An arginine flanked by a glutamate and a phenylalanine marked one end of the site on this target, a DUF86 domain-containing protein from Euryarchaeota. The site was almost entirely helical, and the binder was an antibody Fv.

Target: MIHTHPIRSEKIRFLLSEIDLSLSIIQDNLPVTDDYDEFINLGLLKDGLYKRLEYILQSIFDICAILNRDLKLGVPMNDDDIIGNLVKSGYLDPEMGELLKDMKGLRNILVHQYGKINDVLVFDVLKTQLNDISAISEHLNRIISTNHS

Starting Fv: VH: EVQLQESGPSLVKPSQTLSLTCSVTGDSITSESWSWIRKFPGNKLEYMGYIDRKGFTDYHPSLKSRISITRDTSKNQHYLQLSSVTTEDTATYYCANSKGEYWGEGTLVTVSA VL: DIVLTQSPATLSVTPGDSVSLSCRASQSVYHNLHWYQQKSHESPRLLIKYISNRVSGIPSRFSGSGSGTDFTLSINSVETEDFGMYFCQQSFPWPYTFGGGTKLEIK

All structures and binding effects here came from computation, not measurement. Numbering is sequential along each chain; antibody residues are marked heavy or light, and unmarked residues are the target's. Each round modified the parent sequence, the best design up to that point.

## Round 1: light 50 and 92

Light Y50F + light F92Y altered two rings, the first lying against D20, L21 and S24, the second against R13, L16 and N141. When they were introduced, predicted binding held about steady, and the parent sequence stayed. Both rings kept their packing, and light Y92 added a hydrogen bond to N141. Neither hydroxyl seemed to matter much.

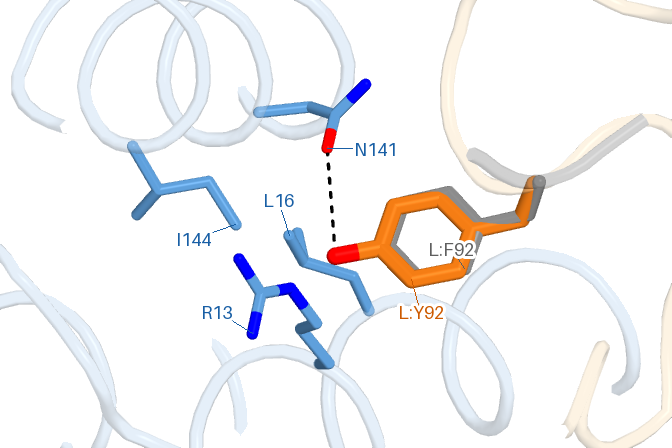
Light F92Y beside R13, L16, N141 and I144, with the old side chain gray, the new one orange and target residues blue. Dashes in these pictures mark polar contacts in a single prediction; the text goes by what most predictions agree on, which may be fewer bonds.

## Round 2: heavy 53, light 30

Heavy R53H + light Y30K replaced an arginine that contacted N131 and paired with E138, and a tyrosine covering R13, F14 and S17. Modelled binding was greatly weakened. No reliable pose emerged, so I can only suspect the lost salt bridge, or a lysine sitting poorly beside the positive R13.

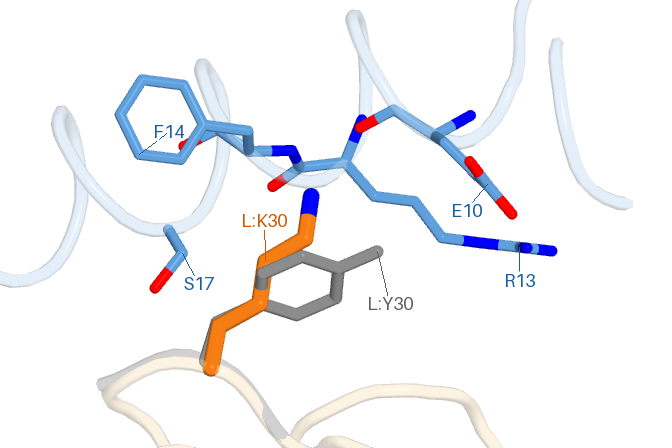
Light Y30K, overlaid on the parent's pose, near E10, R13, F14 and S17.

## Round 3: heavy 50, light 49

In heavy Y50S + light K49T, the original tyrosine only grazed R142, whereas the framework lysine hydrogen-bonded to S24 and formed a salt bridge with D28. The variant showed sharply reduced predicted binding and could not be placed with confidence. Threonine, short and neutral, probably could not hold D28, though the heavy change may have contributed.

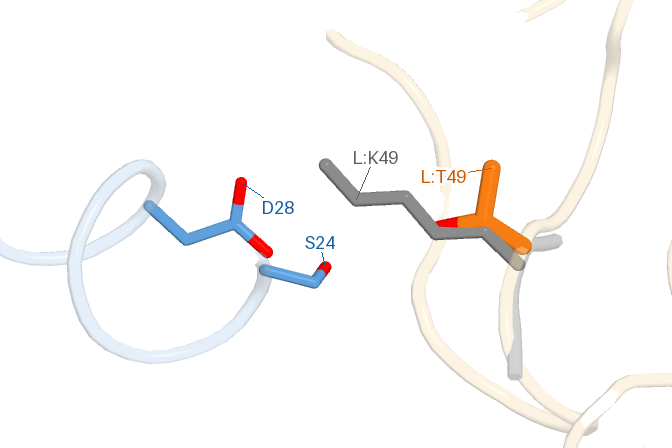
Light K49T with S24 and D28.

## Round 4: light 30 and 50

Light Y30F + light Y50N changed the tyrosines over R13, F14 and S17 and over D20, L21 and S24, respectively. The computed effect was strongly unfavorable, leaving no dependable pose. Since phenylalanine had been tolerated at light 50, losing that ring was a plausible cause, though the light 30 change could not be cleared.

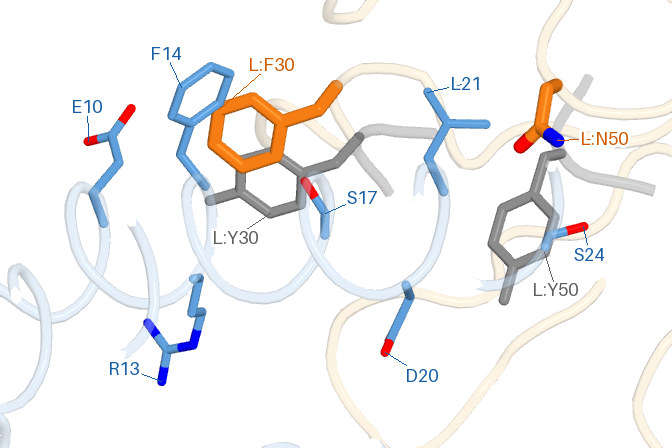
Light Y30F + light Y50N along E10, R13, F14, S17, D20, L21 and S24.

## Round 5: heavy 56, light 30

Heavy F56D + light Y30M removed one ring from R142 and another from R13, F14 and S17. When these entered the parent sequence, predicted binding declined steeply. The pose was again uncertain, but neither replacement offered a flat face for an arginine to lie against, which may have been the cost.

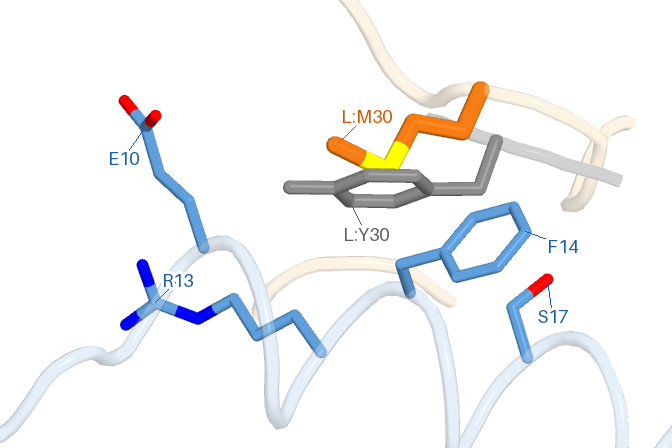
Light Y30M, superimposed on the parent's pose, with E10, R13, F14 and S17.

## Round 6: heavy 98, light 53

Heavy S98N + light N53L replaced a serine with no persistent target contact and an asparagine that brushed L21 and I25. Modelled binding was improved, and this became the parent sequence. Heavy N98 still made no lasting contact, while light L53 skimmed L21, S24 and I25. Leucine may have suited that greasy patch, but the contacts hardly explained the gain.

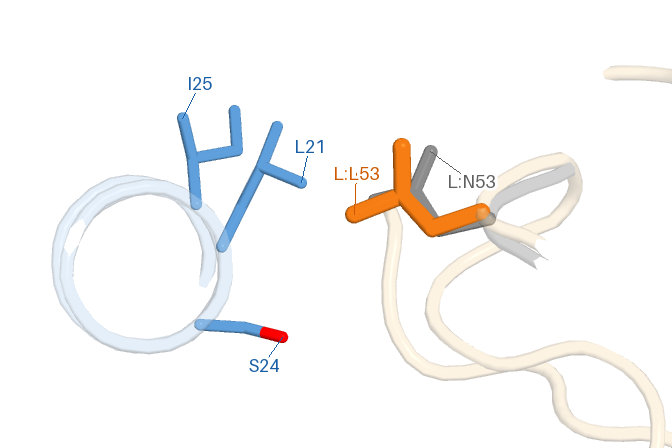
Light N53L near L21, S24 and I25.

## Round 7: heavy 28, light 92

Heavy S28D + light F92W changed a serine outside the interface and the ring on R13, L16 and N141. The variant showed reduced predicted binding. Light W92 kept only R13, and light H31 lost its packing on E18, although the heavy chain gained contacts with M96 and R142. Tryptophan was probably too bulky here.

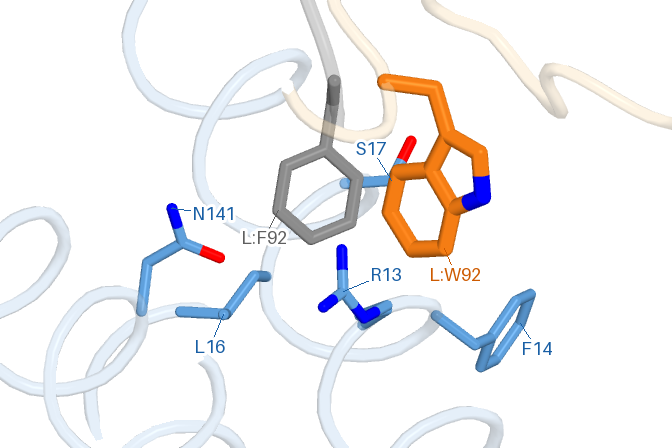
Light F92W among R13, F14, L16, S17 and N141.

## Round 8: heavy 53 and 56, light 53

Heavy R53G + heavy F56W + light L53P replaced the arginine on N131 and E138, the ring on R142, and the leucine skimming L21, S24 and I25. The prediction was strongly unfavorable. Glycine and proline held no contacts, heavy W56 lay on D93 and M96 instead, and light H31 lost packing on S17 and E18. The displaced ring or a proline-strained loop could have been responsible.

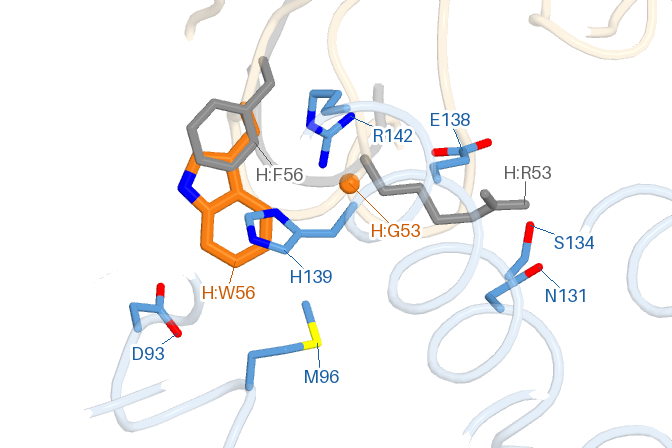
Heavy F56W + heavy R53G with D93, M96, N131, E138 and R142.

## Round 9: light 33, 92 and 93

Light L33F + light F92L + light P93E changed a leucine without stable target contact, the ring on R13, L16 and N141, and a proline just reaching R13. When they were introduced, predicted binding improved, and all were carried forward. Light F33 stayed off the target, light L92 lay against R13, and light E93 formed a salt bridge with it. Heavy R53 also switched from E138 to D132. Pairing with R13 was a likely benefit, though no change was tested alone.

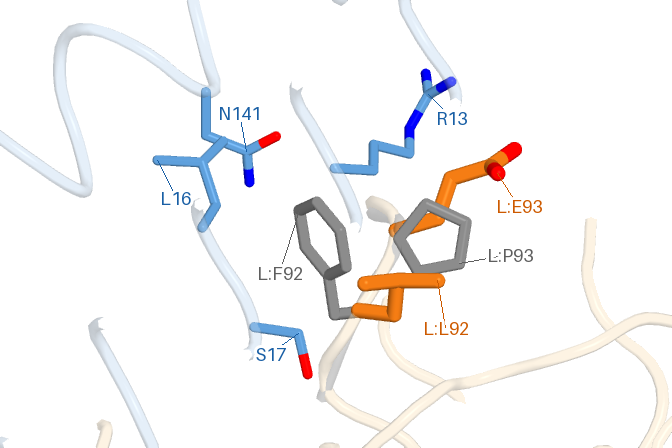
Light F92L + light P93E beside R13, L16, S17 and N141.

## Round 10: heavy 53, light 93

Heavy R53G + light E93Y replaced the arginine now on N131 and D132, and the glutamate paired with R13. Computed binding was improved, giving a new parent sequence. Heavy G53 made no stable contact, while light Y93 rested on E10 and R13 and hydrogen-bonded to E10. Light Y30 also bonded to E10, heavy N98 bonded to E138, and heavy K54 met D93. Tyrosine's broader coverage may have outweighed the lost salt bridges, and the glycine was evidently tolerable here.

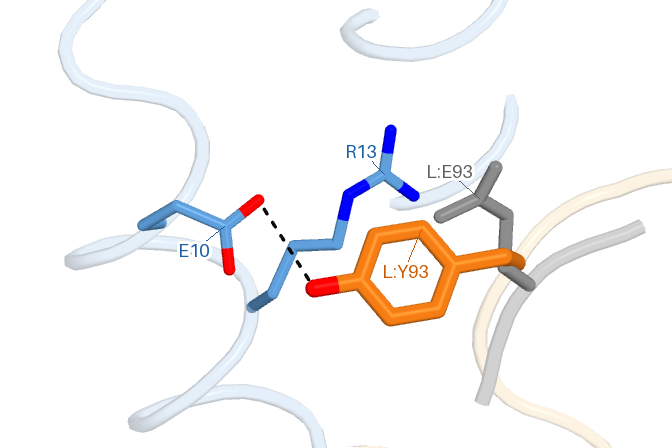
Light E93Y with E10 and R13.

## Round 11: heavy 31, light 50

Heavy S31N + light Y50F changed a serine grazing N131 and the ring on D20, L21 and S24. The variant showed essentially unchanged predicted binding and was not kept. Heavy N31 made a backbone hydrogen bond with N131, and light F50 retained the same partners, again suggesting that the hydroxyl was dispensable.

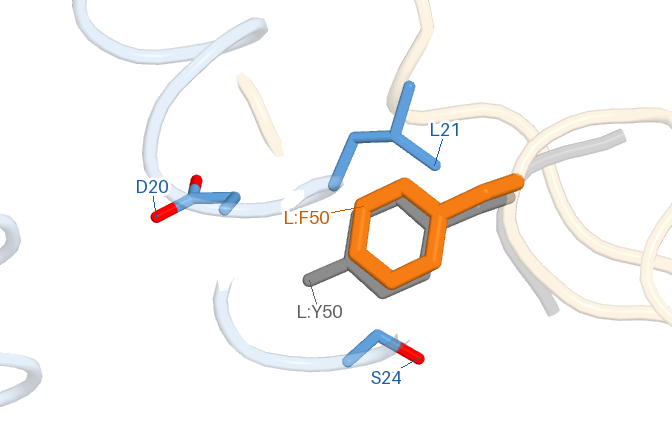
Light Y50F against D20, L21 and S24.

## Round 12: light 30, 50 and 92

Light Y30W + light Y50L + light L92Y replaced the tyrosine on E10, R13, F14 and S17, the tyrosine on D20, L21 and S24, and the leucine on R13, whose backbone bonded to N141. The modelled effect was very unfavorable. Light W30 kept only F14 and light L50 only L21, while light Y92 contacted R13, F14 and S17 but left N141. Thinner packing at light 30 and 50 seemed the likeliest cause.

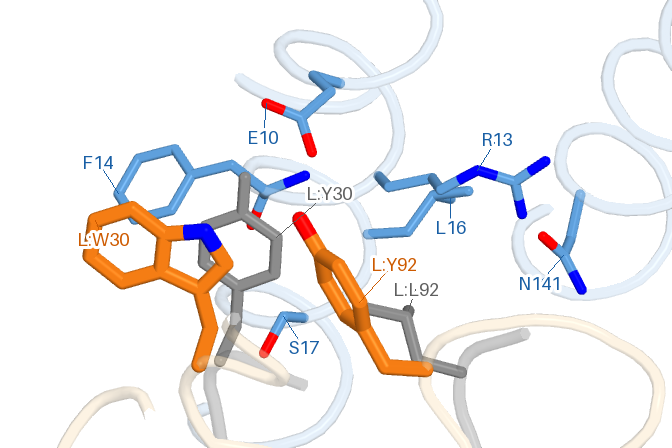
Light L92Y + light Y30W among E10, R13, F14, L16, S17 and N141.

## Round 13: light 32 and 93

Light N32A + light Y93E removed an amide hydrogen-bonded to S17 and D20, and the ring on E10 and R13. When these entered the parent sequence, predicted binding declined. Light E93 regained the R13 salt bridge, but light A32 scarcely reached S17, and light Y30 and light H31 lost their hold on that serine. The asparagine probably helped seat the loop, though losing the tyrosine may also have mattered.

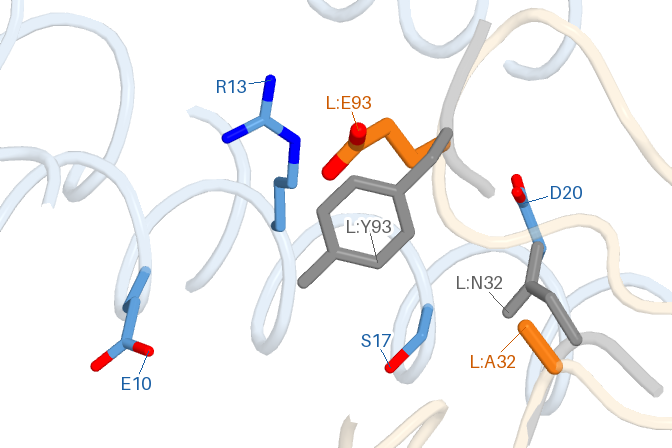
Light Y93E + light N32A with E10, R13, S17 and D20.

## Round 14: heavy 56, light 32 and 49

Heavy F56Y + light N32D + light K49A altered a ring now only brushing R142, the amide on S17 and D20, and the lysine on S24 and D28. Expected binding was severely weakened, with no trustworthy pose. Adding a carboxylate beside D20 while removing the partner of D28 probably made a poor match for this acidic stretch.

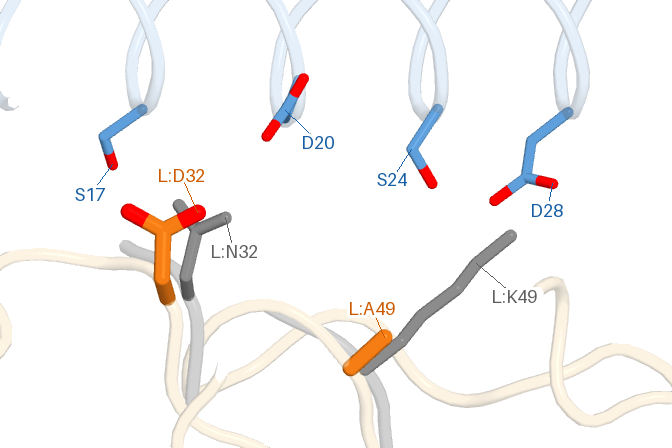
Light N32D + light K49A, overlaid on the parent's pose, near S17, D20, S24 and D28.

## Round 15: light 31 and 32

Light H31Q + light N32Y replaced a histidine that hydrogen-bonded to S17 and E18 and leaned on L21, and the asparagine on S17 and D20. The variant showed greatly reduced predicted binding. Light Q31 lost E18, and although light Y32 bonded to L16, S17 and D20, heavy-chain contacts with D93 and E138 disappeared. The larger side chain may have shifted the whole Fv.

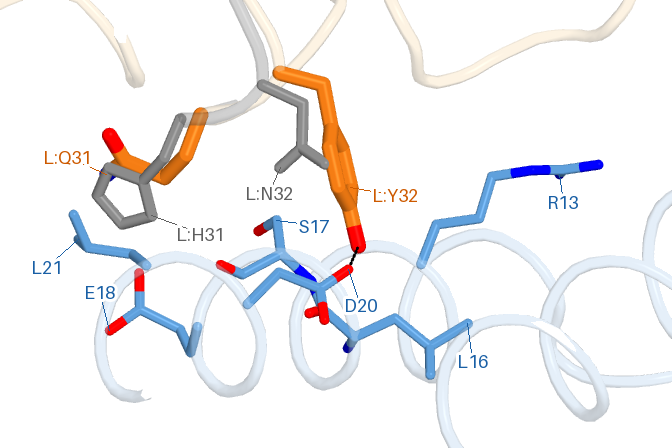
Light N32Y + light H31Q beside R13, L16, S17, E18, D20 and L21.

## The resulting design

The best design came from round 10 and was predicted to bind far better than the start, with a confidently modelled interface. It carried heavy R53G + heavy S98N + light L33F + light N53L + light F92L + light P93Y.

Final Fv: VH: EVQLQESGPSLVKPSQTLSLTCSVTGDSITSESWSWIRKFPGNKLEYMGYIDGKGFTDYHPSLKSRISITRDTSKNQHYLQLSSVTTEDTATYYCANNKGEYWGEGTLVTVSA VL: DIVLTQSPATLSVTPGDSVSLSCRASQSVYHNFHWYQQKSHESPRLLIKYISLRVSGIPSRFSGSGSGTDFTLSINSVETEDFGMYFCQQSLYWPYTFGGGTKLEIK

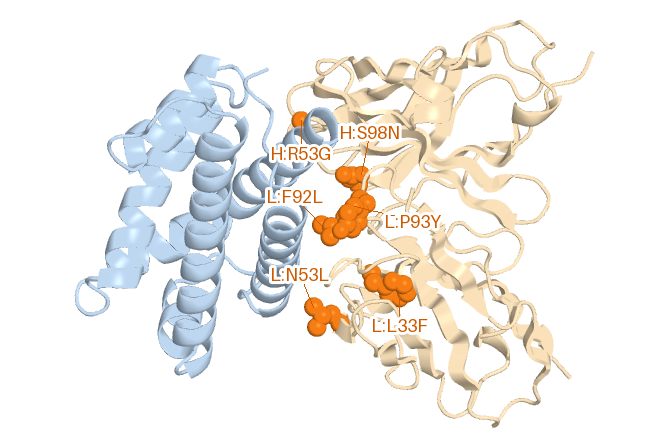
The final complex, with the target pale blue, the Fv pale orange and side chains differing from the start as orange spheres.

The predictions favored a light chain following the helix from E10 to D28. Around R13, that meant tyrosines at light 30 and 93, both packing and bonding to E10, with leucine at light 92. Further along, it meant histidine at light 31 and a compact, neutral amide at light 32 for S17, E18 and D20, then tyrosine or phenylalanine at light 50 over L21, and lysine at light 49 for D28. On the other side, heavy S33 and heavy N98 bonded to E138, heavy Y50 and heavy D52 held R142, and heavy K54 paired with E95.

Because changes always came in groups, the cautions are inferences. The predictions disfavored designs that replaced light Y30 or heavy F56, lost the ring at light 50 or the charge at light 49, put tryptophan at light 92, or made light 32 tiny, acidic or bulky.